# Reading a nanobody interface on a Streptomyces protein

The nanobody studied here covers a largely helical surface of a multiprotein-bridging factor 1 family protein from Streptomyces. That surface combines an exposed tryptophan, a serine-rich helix, an acidic loop and a patch of hydrophobic side chains. All structures and outcomes below are computed predictions, with no binding measurements behind them.

Target sequence: MTEEQARGLGEYIKRLRESKGRGVRELARWSGLDAEVILRLESGHARHPRLDTLSSLASALEITLVDMLAESGQTTACGVPCIAAHLRQCYGHLPESVIREVEERVHRAASENDGVQQDLPPQQT

Starting nanobody: EVQLVESGGGLVQAGESLRLSCAASGSDSDFHFMGWYRQPPGKQREGVAAIFIGGTTNYAESVKGRFAISKANAKNTVYLQMNSLRPEDTAVYYCKVISLVAPYWGQGTQVTVSS

The two are predicted to dock like this:
């Protein structure tokens, strides 16, 4: 992701945490992440956050993974199709319709950021 | 679509125990959050206990040491063991689960603790 996208994600995570009245240490405990990882994310210094890190944060912040990915404005290191492969690998019982909804919502968010990756075809039902 | 079936509520005397359960089923039943909330009479709904994706837990201060949340991974079921119940624990208890795409709430189960 770009520096601007990383900064935007970091600000989003920080706002969510603060709106719930949580400290970084509490979020670290709930997510199972080191506090340093959270601080790097919030400051915009994590340009390539792992998807499992984002999932753990979404869980601890009580938001959906879709909301977390949509606000990041990016896929992880490898794009929207890579998100599907990661979901299948890490959430092996996930229905295909849920995987497609995640891909679609992330794609829509990327297009709205004028981020320029609009080559995915429209998803058919 | 996720369907939640709550059970285990009822009327008990102070000091007794109850165990609530919430079984989740449906097409998007992989959850990264499961938790219990309660709404006491005439008050706002409040968080009681949560279990996060990595298995860590959090409790409201008023229930720490008395309540325990757990889950059965194979059954997509979350439990709330409630020990040393007090009249102040009287509420409608709701389970909440969050899938990758949506939150879902149970219909609620009444817990009444008489002194």
């Amino acid at each position: 992701m770009t520096e601007e996208q990383a900064r935007g994600l970091g600000e989003y995570i920080k706002r969510l945490r603060e709106s719930k009245g949580r400290g970084v240490r509490e979020l670290a405990r709930w997510s199972g992440l080191d506090a340093e990882v959270i601080l790097r994310l919030e400051s915009g210094h994590a340009r390539h956050p792992r998807l499992d890190t984002l999932s753990s944060l979404a869980s601890a912040l009580e938001i959906t993974l879709v909301d977390m990915l949509a606000e990041s404005g990016q896929t992880t290191a490898c794009g929207v199709p890579c998100i599907a492969a990661h979901l299948r690998q890490c959430y092996g019982h996930l229905p295909e319709s849920v995987i497609r909804e995640v891909e679609e919502r992330v794609h829509r968010a990327a297009s709205e950021n004028d981020g320029v990756q609009q080559d995915l075809p429209p998803q058919q039902t | 679509e996720v369907q939640l079936v709550e059970s285990g509520g009822g009327l008990v005397q102070a000091g007794e125990s109850l165990r609530l359960s919430c079984a989740a089923s449906g097409s998007d039943s992989d959850f990264h959050f499961m938790g219990w909330y309660r709404q006491p009479p005439g008050k706002q709904r409040e968080g009681v206990a949560a279990i996060f994706i990595g298995g860590t837990t959090n409790y409201a201060e008023s229930v720490k040491g008395r309540f325990a949340i757990s889950k059965a991974n194979a059954k997509n079921t979350v439990y709330l063991q409630m020990n040393s119940l007090r009249p102040e624990d009287t509420a409608v208890y709701y389970c909440k689960v969050i899938s990758l795409v949506a939150p879902y709430w149970g219909q609620g189960t009444q817990v009444t603790v008489s002194s």

Residues are numbered sequentially along each chain, without an antibody numbering scheme. Initially, the binder's CDR1 and CDR2 loops meet the target around W30 and S59, while CDR3 runs along target residues E62 to V66. Each step makes one or more substitutions in the binder and is compared with the working design, the best one so far.

## Step 1: H32F

With H32F in CDR1, predicted affinity is much lower. The histidine lies against target A58, S59, T64 and L65, with hydrogen bonds to S59 and the backbone of I63. Phenylalanine keeps a ring but has no polar atoms in it, which may matter here. The variant cannot be placed reliably on the target and is dropped.

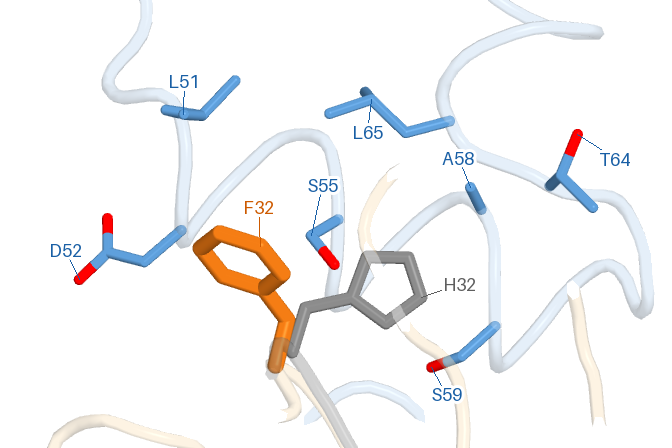
H32F near target S55, A58, S59, T64 and L65, with the old side chain gray, the new one orange and target residues blue. Dashes in these pictures mark polar contacts in a single prediction; the text goes by what most predictions agree on, which may be fewer bonds.

## Step 2: L100T

L100T in CDR3 is expected to help. Both residues form backbone-to-backbone hydrogen bonds with target L65 and V66. Leucine also reaches target L87 and Y91, whereas the shorter threonine sits against L65 and V98. Binder I53 loses target Y91, and binder K96 loses its salt bridge to target E62, so the contacts do not readily explain the gain. L100T enters the working design.

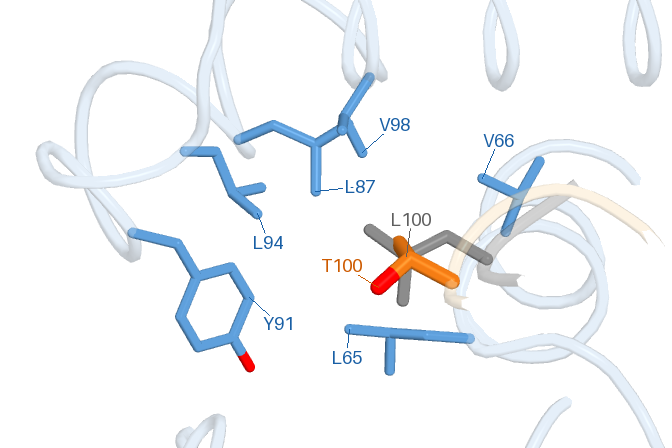
L100T with target L65, V66, L87, Y91 and V98.

## Step 3: A102L

A102L in CDR3 is expected to hurt badly. Alanine only grazes target T64. Leucine meets target E101, V102 and R105, but with the binder in a different orientation. New contacts need not be a gain when the whole pose shifts, and alanine stays.

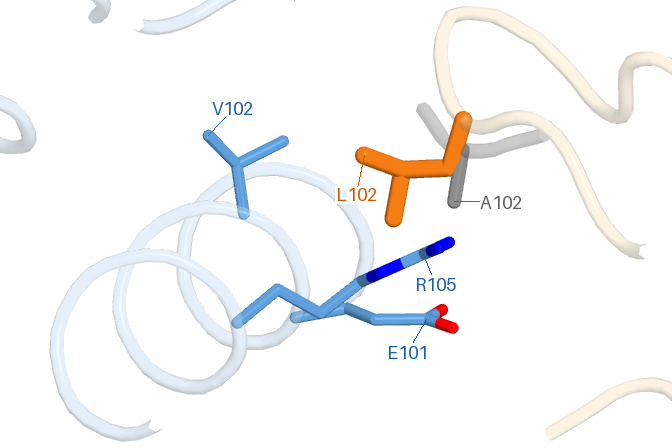
A102L near target E101, V102 and R105, with the old binder overlaid on the new pose.

## Step 4: I53S + S99Q + A102M

Predicted affinity is lower for I53S + S99Q + A102M. In CDR2, I53 rests on target S56 and S59, while S99 in CDR3 brushes target T64 and L65. Neither replacement keeps a consistent contact. The binder again shifts, with M102 against target V98 and E101. We cannot assign the loss to one substitution, and none is kept.

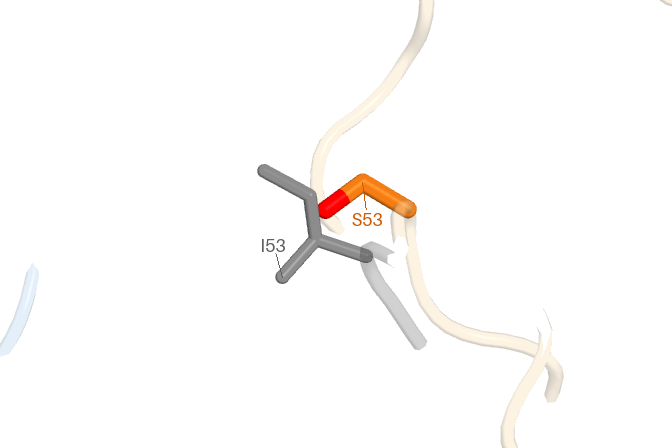
I53S with the old binder overlaid on the new pose and no target residue near enough to draw.

## Step 5: F33I

F33I in CDR1 makes predicted affinity much lower. The phenylalanine lies against target E62, and without it no dependable pose emerges. A flat ring plausibly covers the glutamate's carbon chain better than a branched side chain does. F33 remains.

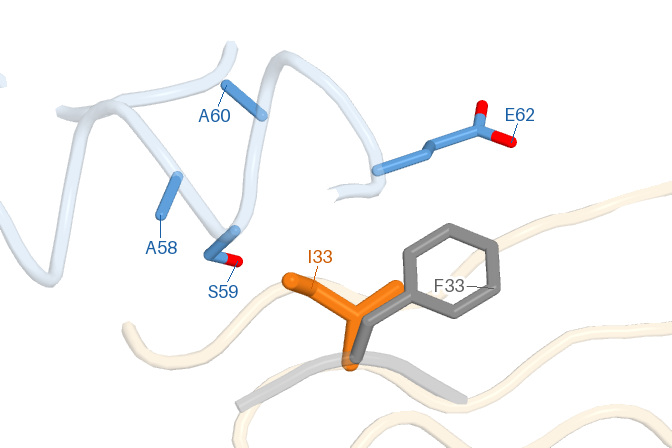
F33I modelled on the earlier pose, near target A58, S59, A60 and E62.

## Step 6: H32I

H32I is expected to hurt severely. The binder's placement becomes uncertain, so no new contacts can be read. Isoleucine, like phenylalanine, offers no side-chain hydrogen bond, suggesting that this site beside target S59 and I63 prefers a polar residue. The working design is unchanged.

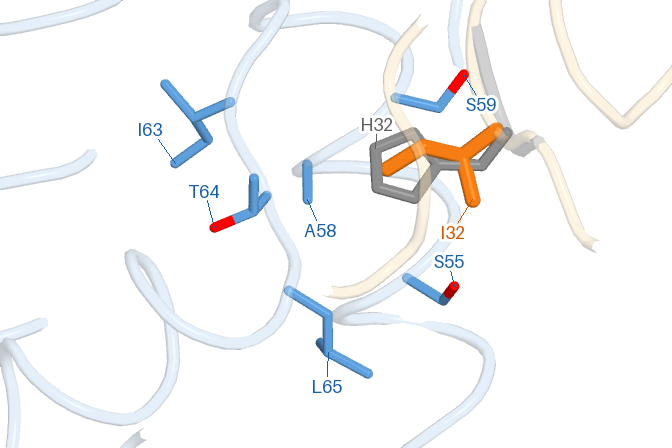
H32I modelled on the earlier pose, near target S55, S59, I63 and L65.

## Step 7: F33V + N58L

For F33V + N58L, predicted affinity is far lower. The pair removes the ring against target E62 and replaces the CDR2 asparagine touching target W30. No reliable pose results, and both are discarded. Step 5 suggests that losing the ring could suffice, leaving the effect of N58L unknown.

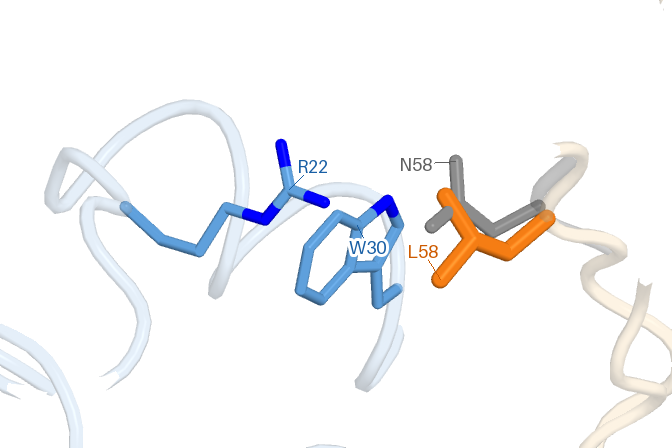
N58L modelled on the earlier pose, near target R22 and W30.

## Step 8: I53V + S99Y

I53V + S99Y is expected to hurt greatly. The binder settles differently, and neither new residue holds a stable contact. Position 53 thereby loses target S56 and its backbone hydrogen bond to target S59. The same two positions changed in step 4, so their roles remain entangled. Neither substitution is retained.

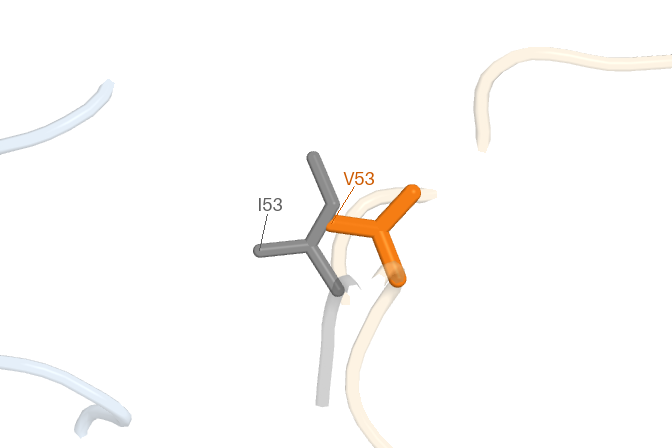
I53V with the old binder overlaid on the new pose and no target residue within drawing range.

## Step 9: I98G + T100S

Combining I98G + T100S in CDR3 gives much lower predicted affinity, and the pair is set aside. Binder I98 covers target E62 and T64, while T100 meets target L65 and V98. The variant has no trustworthy pose. Both substitutions remove nonpolar surface, and glycine may also loosen the loop.

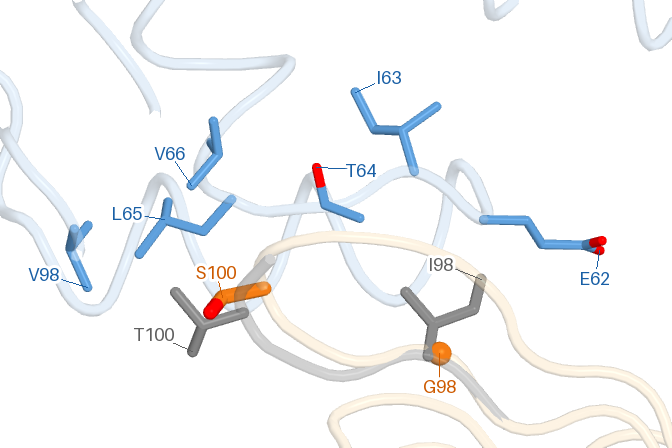
I98G + T100S modelled on the earlier pose, near target residues E62 to V66 and V98.

## Step 10: H32N + I53H + T56I

Predicted affinity is higher with H32N + I53H + T56I. N32 gives up the histidine's packing and its bond to target I63, but hydrogen-bonds to the backbone of target S55. H53 bonds to target D52 and rests on S55 and S56. Both keep their backbone bonds to target S59.

In CDR2, I56 loses threonine's bond to the backbone of target W30 but stays against that residue. The salt bridge from binder K96 to target E62 returns. Polar partners for the helix and a nonpolar one for the tryptophan make chemical sense, although their contributions are not separated. All three join the working design.

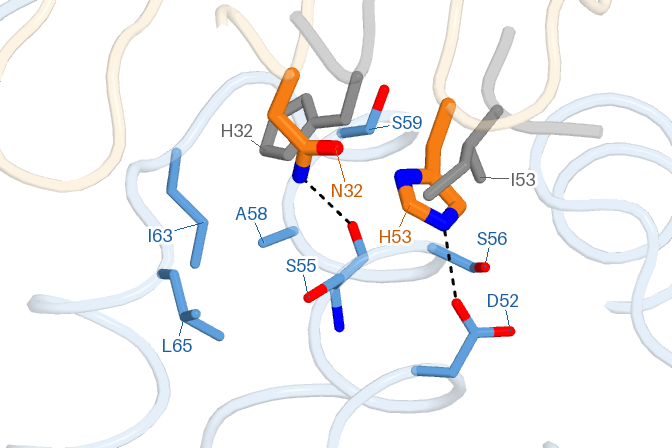
H32N + I53H with target D52, S55, S56 and S59.

## Step 11: N58A + P103K

N58A + P103K is expected to help. Binder A58 still touches target W30. In CDR3, proline hardly reaches target T64, whereas lysine hydrogen-bonds to the backbone of target E62 and forms a salt bridge with target D119. A positive charge suits these acidic surroundings, though its effect is not isolated from that of N58A. Both are carried forward.

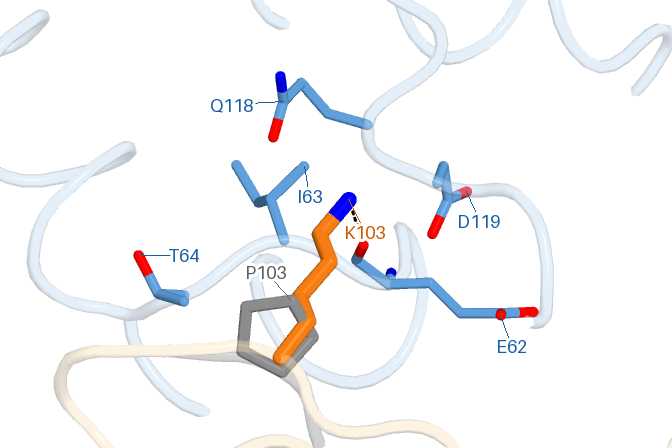
P103K with target E62, I63, T64, Q118 and D119.

## Step 12: V101G

V101G in CDR3 leaves predicted affinity about the same. Valine's contacts with target V66 and E101 fade to glancing ones, and binder K103 loses its salt bridge to target D119. This suggests that neither the valine nor that bridge is essential. With no gain, the working design keeps V101.

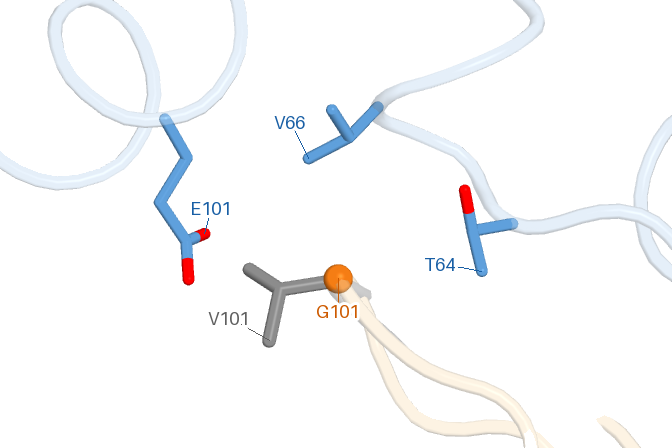
V101G with target T64, V66 and E101.

## Step 13: H53Y

After H53Y, predicted affinity is much lower. Tyrosine keeps the contacts with target S55, S56 and S59 but loses the hydrogen bond to D52. Binder N32 also loses its bond to target S55, instead leaning on S59. The larger ring appears to upset two neighboring polar interactions, so H53 stays.

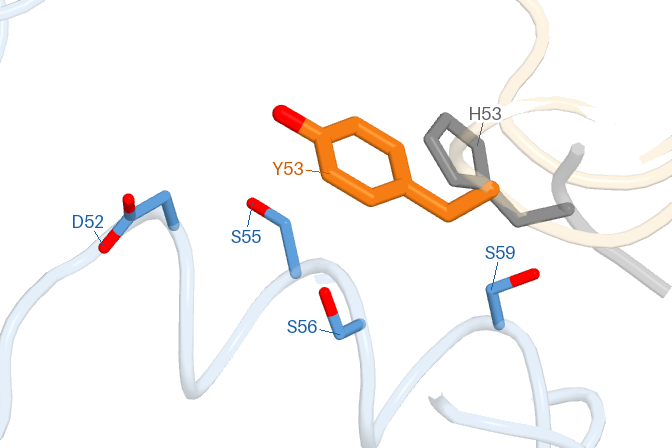
H53Y with target D52, S55, S56 and S59.

## Step 14: S99G + T100N

S99G + T100N is expected to hurt. Position 99 remains only lightly engaged. N100 preserves the backbone bonds to target L65 and V66 but no longer touches target V98. Losing threonine's methyl group or adding glycine's flexibility could be responsible. Neither substitution is adopted.

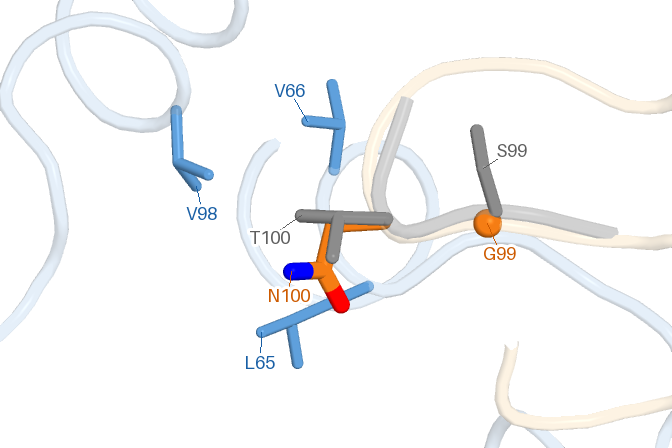
S99G + T100N with target L65, V66 and V98.

## Step 15: N32V + T100L

N32V + T100L lowers predicted affinity and is not kept. Valine retains the backbone bond to target S59 but loses the bond to S55, and binder H53 loses target D52. L100 touches the same residues as threonine, while binder V101 gains target V98. Steps 1, 2 and 6 suggest that both substitutions could contribute.

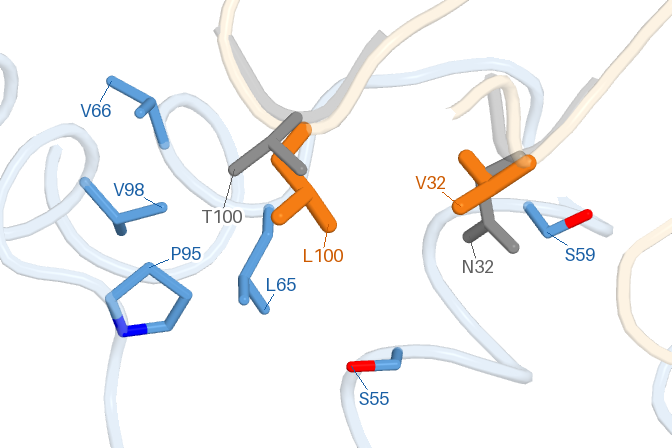
N32V + T100L with target S55, S59, L65, V66 and V98.

## Step 16: F33Y + V101G

F33Y + V101G is expected to make little difference. Tyrosine keeps a ring against target E62 and adds a hydrogen bond to it, while G101 again makes only faint contact. Binder W105 gains a bond to target D119, and binder T100 loses its side-chain contact with target L65. Since V101G alone is neutral, tyrosine seems an acceptable ring at 33. The working design stands.

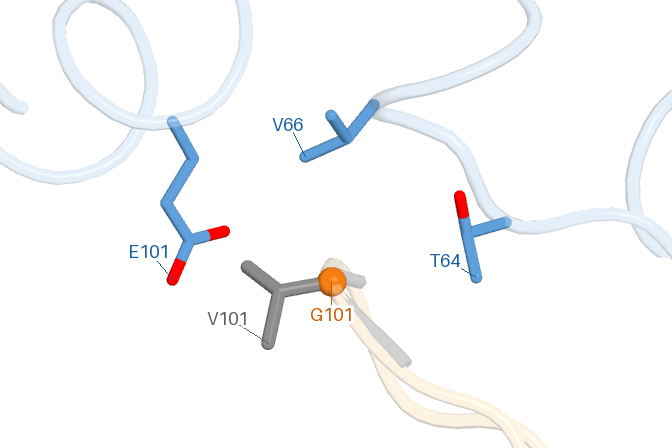
V101G, from this pair, with target T64, V66 and E101.

## Step 17: F52L

Predicted affinity falls with F52L in CDR2. Phenylalanine spans target W30 and A60, but leucine reaches only W30. A new contact between binder I56 and target S31 apparently does not compensate. The broader ring probably fills this site better, and it is retained.

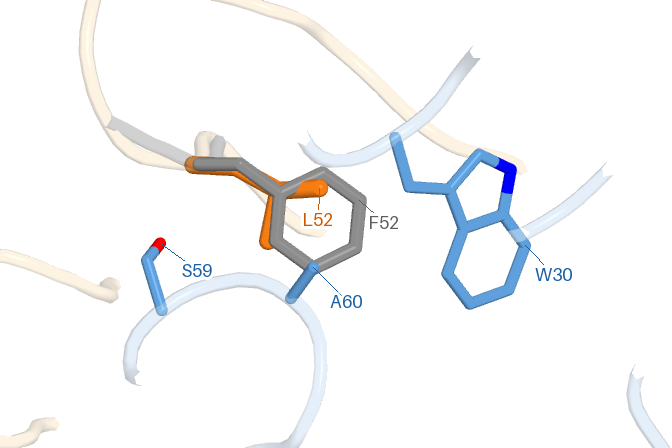
F52L with target W30, S59 and A60.

## Step 18: F33Y + V101G + A102H

With F33Y + V101G + A102H, predicted affinity is essentially unchanged. Y33 and G101 behave as in step 16, and H102 only skims target T64 and E101. Position 102 can therefore accept a larger residue, at least beside glycine, so size alone may not explain step 3. These substitutions are not carried forward.

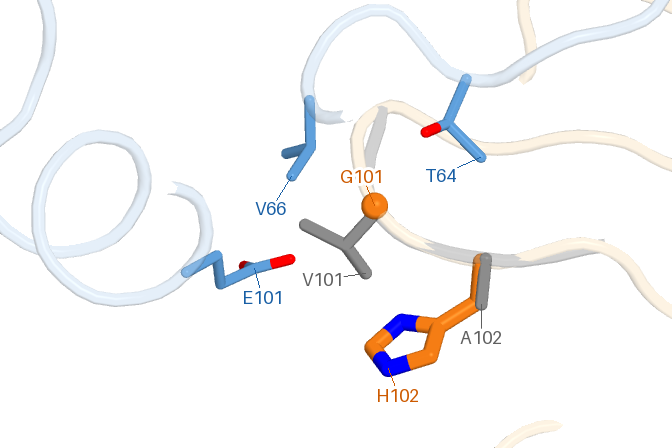
V101G + A102H with target T64, V66 and E101.

## The resulting design

The best design comes from step 11 and carries H32N + I53H + T56I + N58A + L100T + P103K. Its predicted affinity is much higher than that of the starting nanobody, and its interface is modelled with confidence.

Final nanobody: EVQLVESGGGLVQAGESLRLSCAASGSDSDFNFMGWYRQPPGKQREGVAAIFHGGITAYAESVKGRFAISKANAKNTVYLQMNSLRPEDTAVYYCKVISTVAKYWGQGTQVTVSS

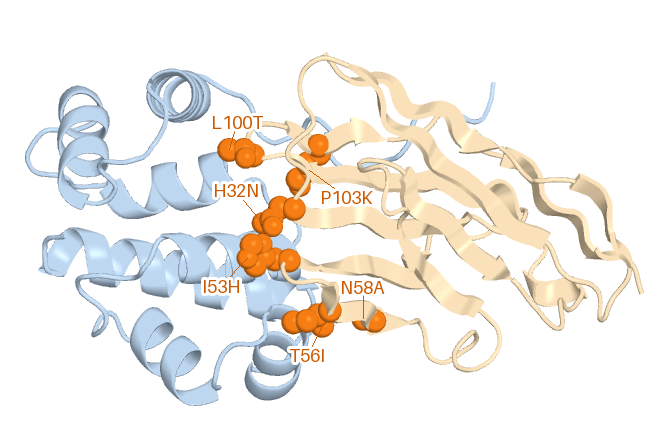
The whole final complex, with the target pale blue, the binder pale orange and side chains that differ from the start as orange spheres.

## What this target wants

Along the target helix from D52 to S59, the predictions favor well-fitted polar side chains: asparagine at binder position 32 and histidine at 53. Around target W30 they favor the ring of binder F52, with I56 and A58 alongside.

Target E62 is best served in these models by phenylalanine or tyrosine at binder position 33, surrounded by binder Y37, K96, I98 and K103. The two lysines also reach target D119, and framework residues R45, Y94 and W105 meet the target's D119 to P121 stretch. At binder position 100, threonine is favored, pairing its backbone with target L65 and V66 while touching V98. Binder position 101 tolerates glycine.

The predictions argue against nonpolar residues at binder position 32, aliphatic replacements for the rings at 33 and 52, tyrosine at 53, leucine at 102, and trimming 98 and 100 together.